Side-chain swaps in a nanobody against a response regulator receiver protein

Target, response regulator receiver protein: MNKTEILVVGRHEQILETVVRLINNNPEWHGVGALTNAEAIQLFNHEVFDLVLLSSGIDKTEENDLRAYFIDHRPNTLIVQHYGGGSGLLTAEIYEALKNKQ

Starting nanobody (VHH), numbered sequentially along the chain: EVQLVESGGGVVQPGGSLRLSCAASGFNFRILLEYWYRQAAGIERELIASIYDDGDLDYADSVKGRFTISRDNSENTMYLQMNSLRAEDTGLYYCVKWLFSLDDPDDLTAVWGQGTLVTVSS

In silico complex, binder last:
């Protein structure tokens, strides 16, 4: 059973919980959430993710730190910025990112 | 359907001040997180200030001590007070609000304003 592993990084607990729940409603996907850079890095070190979804609302410095860490440790990590939209747009954004995998 | 109405942009001299506002129109929603992005020509959008539903605030280092975000929950309006403006603050300023529709708790969305232009002329 090969699910797509998705790490979601955000700053608002209720928003993050909703995004993770919507991802996990798809039987092909498995999502986990992190509210801080430290938590995201901890999760990233414990399992391999196919996609990291960065929520809007993360400041540029913290975003750059995460991107640098993830790429340095696993250069093939797909990192996608999620700028919002409804639940249908979330699904489309994930499929589009996976389709465009290098 | 929620719409954002931004105002307060304009032309100002270095050292001057502006106050931006962003009001949400519409009904039947709850706002969870609000923030301002700015974008200068040829540069990626920069998150500059955030305000959470619990009242917590965050600022980018580039604006700390000069900008203040605030809100009036009775009017669903967010403000950005910008003091000691510099040429590098020139750009298009967007407000963004994350909200739920009260009719569908899975209907989580971010609504973006059209942007208001701030020009700091030297």
């Amino acid at each position: 059973m090969n699910k797509t592993e998705i790490l979601v990084v955000g700053r608002h607990e209720q928003i993050l919980e909703t995004v993770v729940r919507l991802i996990n409603n798809n039987p092909e996907w498995h999502g986990v959430g992190a509210l801080t850079n430290a938590e995201a890095i901890q999760l990233f070190n414990h399992e391999v993710f196919d996609l990291v979804l960065l929520s809007s609302g993360i400041d540029k410095t913290e975003e750059n730190d995460l991107r640098a860490y993830f790429i340095d440790h696993r250069p093939n990590t797909l990192i996608v910025q999620h700028y919002g939209g409804g639940s249908g747009l979330l699904t489309a954004e994930i499929y589009e990112a996976l389709k465009n995998k290098q | 359907e929620v719409q954002l109405v931004e105002s307060g942009g304009g032309v100002v001299q270095p050292g001057g001040s502006l106050r931006l506002s962003c009001a949400a129109s519409g009904f039947n929603f709850r706002i969870l997180l609000e923030y301002w992005y700015r974008q200068a020509a040829g540069i990626e959008r920069e998150l500059i200030a955030s305000i959470y539903d619990d009242g917590d605030l965050d600022y980018a280092d580039s604006v700390k001590g000069r900008f203040t975000i605030s809100r009036d929950n009775s009017e669903n309006t967010m403000y950005l007070q910008m003091n000691s403006l510099r040429a590098e603050d020139t750009g298009l300023y967007y407000c963004v609000k994350w909200l739920f529709s009260l009719d569908d708790p899975d209907d989580l969305t971010a609504v973006w304003g059209q942007g208001t232009l701030v020009t700091v002329s030297s």

All structures and binding effects described here are model predictions, and experiments might show something different.

1. Asp53Leu, in CDR2, decreased predicted affinity relative to the starting design, which remained the template, the best design so far. Neither molecule settled into a reliable pose on the target, so there were no trustworthy contacts to explain the difference.

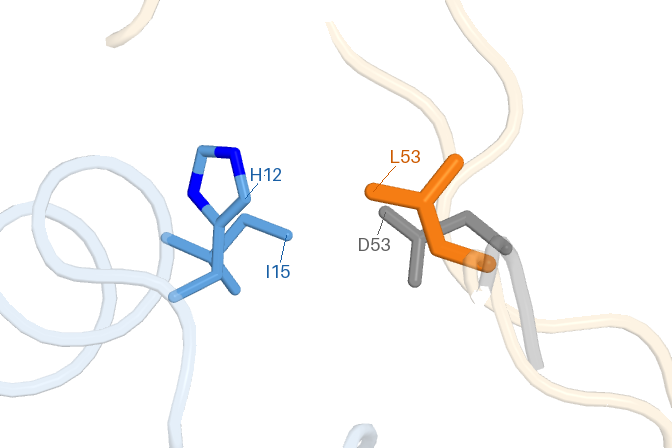
Asp53Leu near target His12 and Ile15, with the old binder laid onto the new pose, the old side chain gray, the new one orange and target residues blue. In every panel, a dashed line is a polar contact in that particular model; the text follows the consensus of the predictions, so the two can differ.

2. With Leu32Thr, in CDR1, the modelled interface deteriorated. The swap put a smaller, more polar side chain in place of a hydrophobic one, but the nanobody's placement was uncertain both before and after, and the loss could not be traced to a contact.

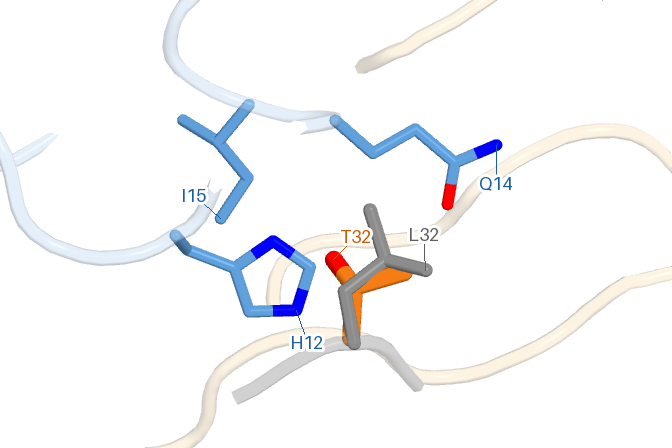
Leu32Thr with target His12, Gln14 and Ile15.

3. Asp58His/Phe100Leu, in CDR2 and CDR3 respectively, greatly improved the modelled interface and became the template. The nanobody now adopted a credible pose, yet His58 made no consistent contact with the target and Leu100 only grazed target Gln14. These contacts did not explain so large a gain, and neither swap could be credited alone.

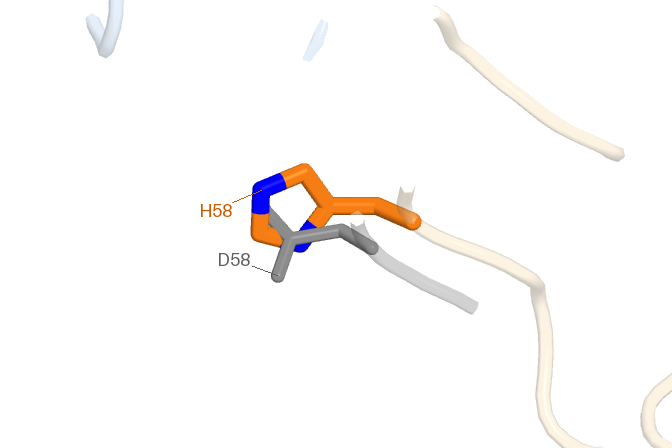
Asp58His, with no target residue close enough to be drawn.

4. Thr109Asp, in CDR3, left predicted affinity about the same and was not kept. The threonine had brushed target Gly86, and the aspartate lay just as lightly against Gly85 and Gly86. Binder Trp98 lost its hydrogen bond to target Ser56 at no evident net cost.

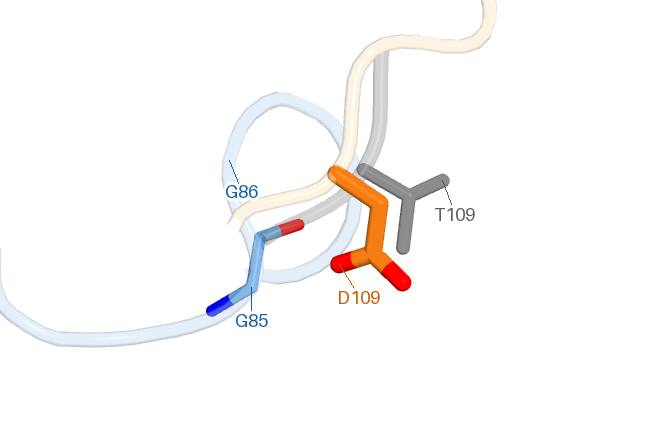
Thr109Asp beside target Gly85 and Gly86.

5. After Asp106Ser, in CDR3, predicted affinity decreased sharply. In the template, Asp106 formed a salt bridge with target Arg21, packed against Leu22 and made a backbone hydrogen bond to Ser87. The serine variant had no dependable pose, probably because a short, neutral side chain could not replace the charge pair.

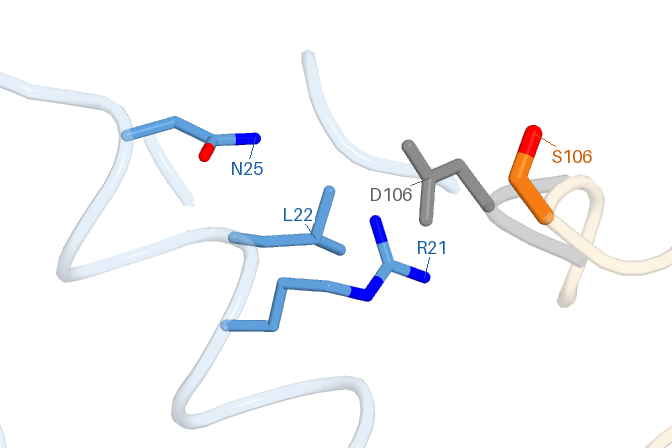
Asp106Ser with target Arg21, Leu22 and Asn25.

6. The CDR1 swap Arg30Lys made little difference to the modelled interface. Arginine had hydrogen-bonded to target Gln14, whereas lysine kept the positive charge but scarcely reached that residue. The bond therefore seemed to contribute little, and the template stayed as it was.

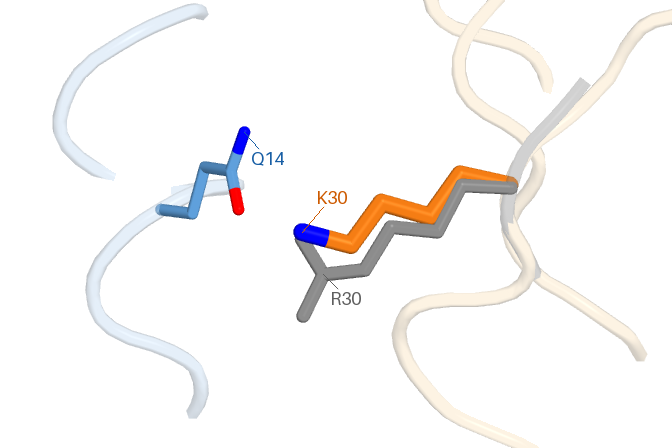
Arg30Lys next to target Gln14.

7. Asp106Tyr made the modelled interface deteriorate severely. The pose that had held the aspartate against target Arg21 and Leu22 gave way to an uncertain placement. Tyrosine offers a hydroxyl and a broad packing surface, but apparently neither could stand in for the carboxylate.

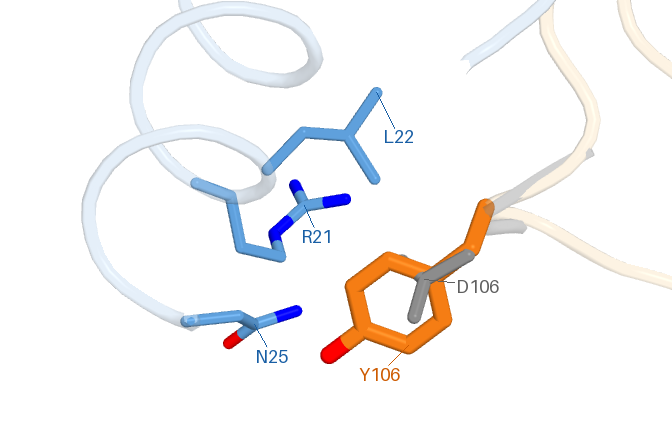
Asp106Tyr with target Arg21, Leu22 and Asn25.

8. Leu32Thr, now made on the Asp58His/Phe100Leu template, decreased predicted affinity. Leucine had nestled against target His12, Gln14 and Ile15, while threonine retained only the backbone hydrogen bond to His12. Binder Asp106 and Leu108 also lost their backbone hydrogen bonds to target Ser87, suggesting that this CDR1 packing helped seat CDR3 as well.

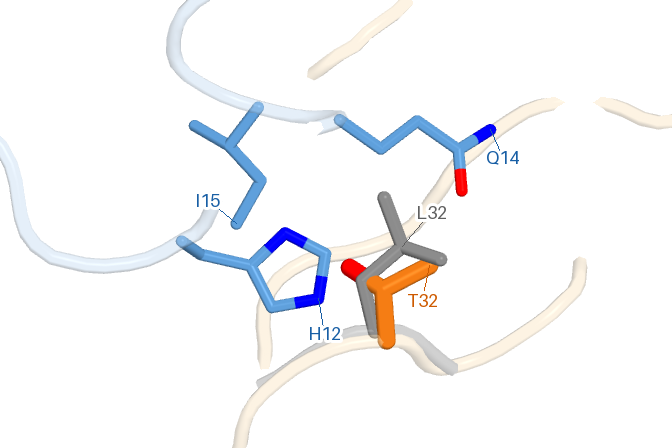
Leu32Thr alongside target His12, Gln14 and Ile15.

9. With Tyr52Val/Leu100Pro, in CDR2 and CDR3, the modelled interface deteriorated. Tyr52 had lain against target Arg11 and His12, but valine only skimmed His12, and proline gave up Leu100's faint contact with target Gln14. Binder Leu32 also stopped packing against target His12 and Ile15, and binder Tyr35 lost a hydrogen bond to target Ser56. New CDR3 contacts with target Gln14, Arg21 and Gly86 did not compensate. Losing the aromatic ring was a plausible cause, though the proline could equally have contributed.

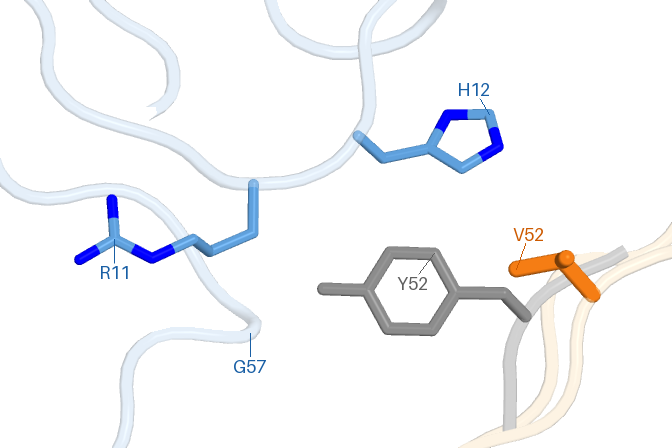
Tyr52Val with target Arg11, His12 and Gly57.

10. Leu32Phe brought a large decrease in predicted affinity, and the nanobody no longer docked convincingly. Phenylalanine is hydrophobic too, so the likely problem was shape: its larger, rigid ring may not have fitted where leucine met target His12, Gln14 and Ile15.

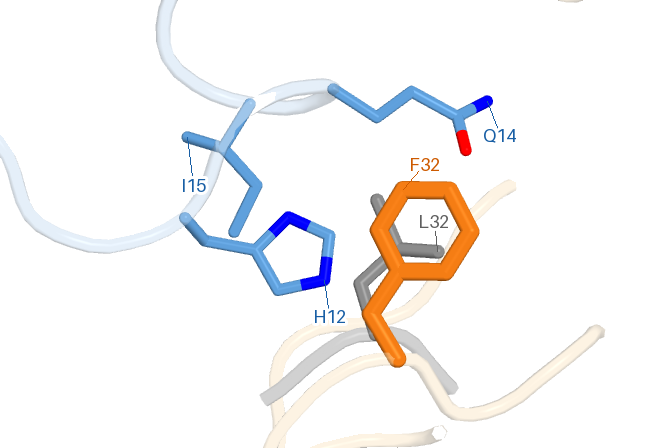
Leu32Phe with target His12, Gln14 and Ile15.

11. For Asp106Leu, predicted affinity decreased steeply, and no reliable pose remained. Leucine roughly shares aspartate's branched shape and might have suited target Leu22, but it cannot form a salt bridge with Arg21. Together with the serine and tyrosine variants, this pointed to negative charge as the important property.

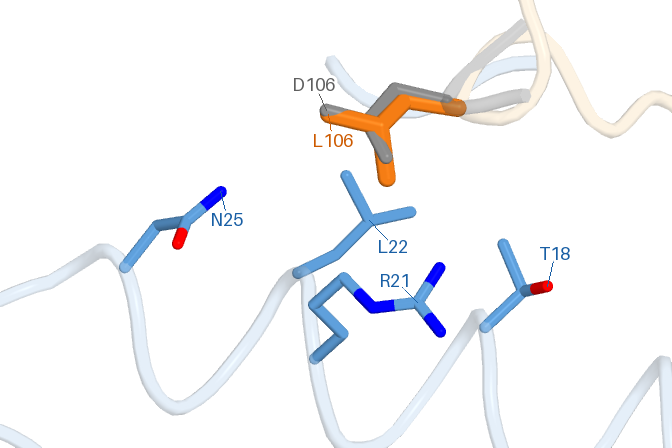
Asp106Leu among target Thr18, Arg21, Leu22 and Asn25.

12. Trp98Thr, in CDR3, left the modelled interface about as good as before and was not carried forward. Tryptophan had packed against target Ile15 and Gly84 and hydrogen-bonded to Ser56. Threonine kept the Ile15 contact and bonded to the Gly84 backbone, as did binder Tyr35. Among other shifts, binder Trp112 lost a hydrogen bond to the backbone of target Tyr83, and binder Glu44 approached the like-charged target Glu63. The gains and losses may have cancelled.

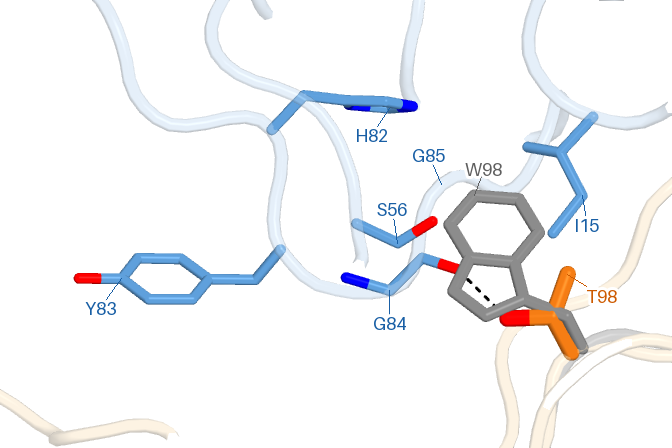
Trp98Thr with target Ile15, Ser56, His82, Tyr83, Gly84 and Gly85.

13. With Leu32His, the modelled interface deteriorated greatly. Leucine's packing against target His12, Gln14 and Ile15 had no clear replacement, because the variant could not be placed with confidence. Both rings tried here had cost more than threonine, consistent with a snug site that preferred a medium-sized aliphatic side chain.

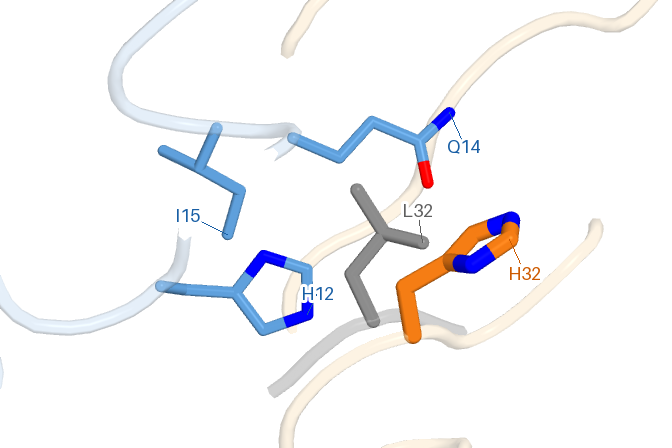
Leu32His with target His12, Gln14 and Ile15.

14. Asp56Arg, in CDR2, increased predicted affinity, and this variant became the template. Aspartate had no stable target partner, and arginine made only glancing contact with target Arg11. Meanwhile binder Tyr35 lost its packing against target Gly57, and binder Trp98 its hydrogen bond to target Ser56. The charge reversal may have helped at longer range, but the contacts alone did not account for the gain.

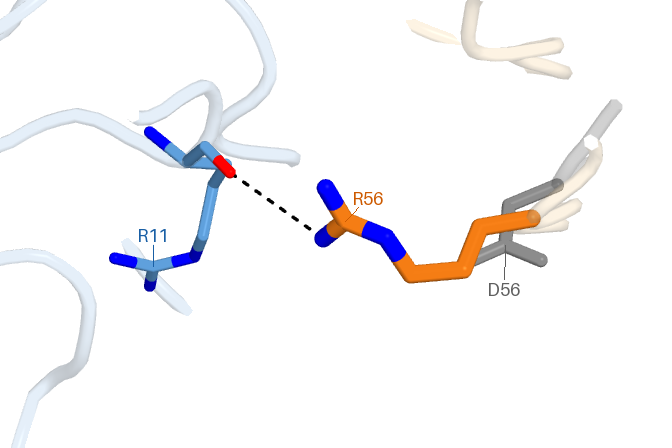
Asp56Arg near target Arg11.

15. The CDR1 swap Tyr35Ile improved the modelled interface and was carried into the template. Both side chains packed against target Ser56, so no new partner explained the result. A smaller aliphatic group may simply have sat more comfortably against this target loop than the phenol ring had.

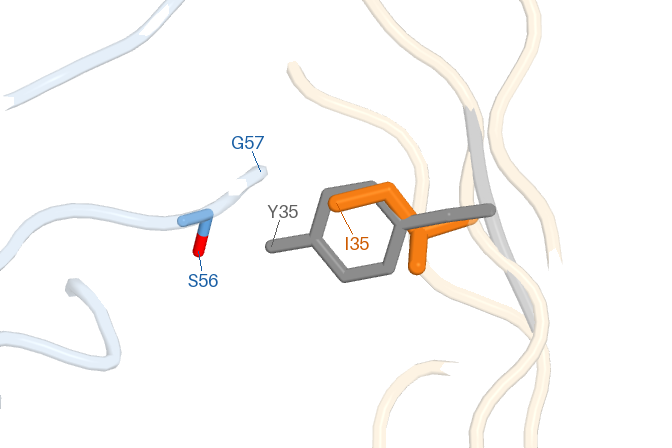
Tyr35Ile beside target Ser56 and Gly57.

16. After Ala110Leu, in CDR3, predicted affinity was essentially unchanged. Alanine had lightly touched target Gly84, Gly85 and Gly86, while the longer leucine reached Tyr83 and packed against it. The added hydrophobic contact brought no clear benefit, and the template kept alanine.

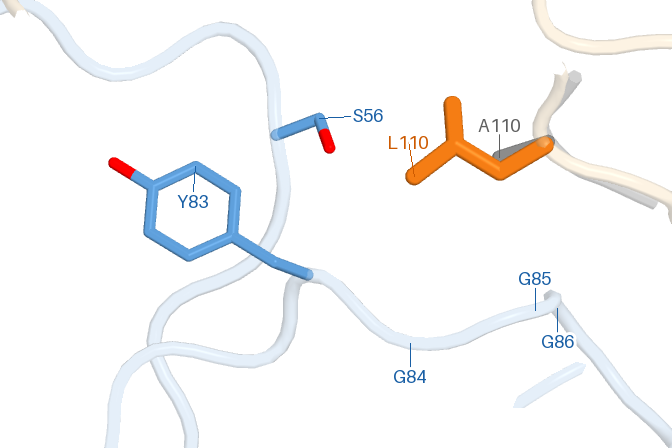
Ala110Leu with target Ser56, Tyr83, Gly84, Gly85 and Gly86.

17. Ile35Met held predicted affinity about level, so isoleucine stayed. Methionine rested against target Ser56 just as isoleucine had, suggesting that the site accepted a nonaromatic hydrophobic side chain whether or not it was branched.

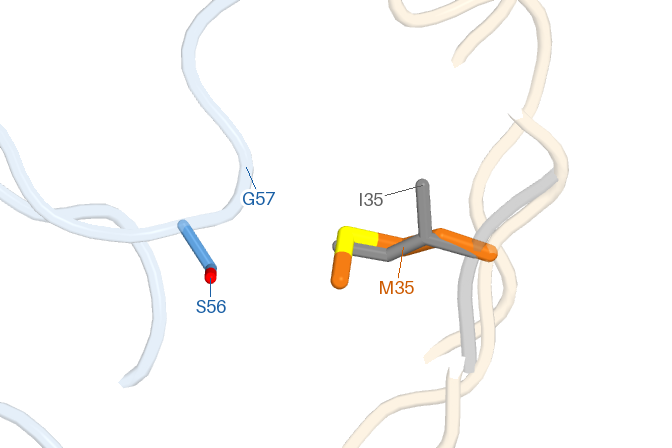
Ile35Met beside target Ser56 and Gly57.

The best design overall carried Tyr35Ile/Asp56Arg/Asp58His/Phe100Leu. Its modelled interface was greatly improved over that of the starting design and was predicted with confidence.

Final sequence: EVQLVESGGGVVQPGGSLRLSCAASGFNFRILLEIWYRQAAGIERELIASIYDDGRLHYADSVKGRFTISRDNSENTMYLQMNSLRAEDTGLYYCVKWLLSLDDPDDLTAVWGQGTLVTVSS

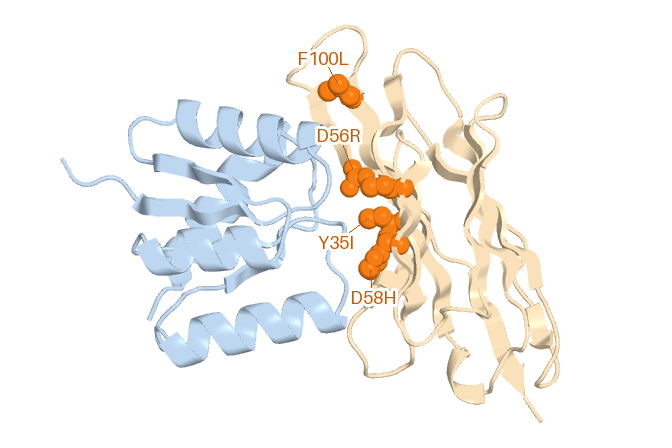
The whole final complex, with the target pale blue, the binder pale orange and the side chains that differ from the start as orange spheres.

Against this target, the predictions most clearly favor two binder residues: an aspartate at 106 to pair with target Arg21, and a leucine at 32 to fit against target His12, Gln14 and Ile15. In the final model, binder Leu33, Trp98 and Leu108 added packing around target Ile15, while framework Leu47 met target Gly57 and Asp59, and framework Trp112 met target Tyr83. Of these supporting residues only Trp98 was varied, and threonine served about as well.

The predictions also favor isoleucine or methionine over tyrosine at binder position 35, and arginine over aspartate at 56. In the final complex, Arg56 hydrogen-bonded to the backbone of target Arg11, and binder His58 both bonded to and packed against target Asp59, although His58 and Leu100 are supported only as a pair. Binder Tyr52 and Asp53, which both contacted target His12, appear worth keeping on less direct evidence. The swaps tried at binder positions 30, 109 and 110 mattered little. What the models most disfavor is an uncharged side chain at 106 or a ring at 32, with a smaller penalty for shrinking that leucine to a polar threonine.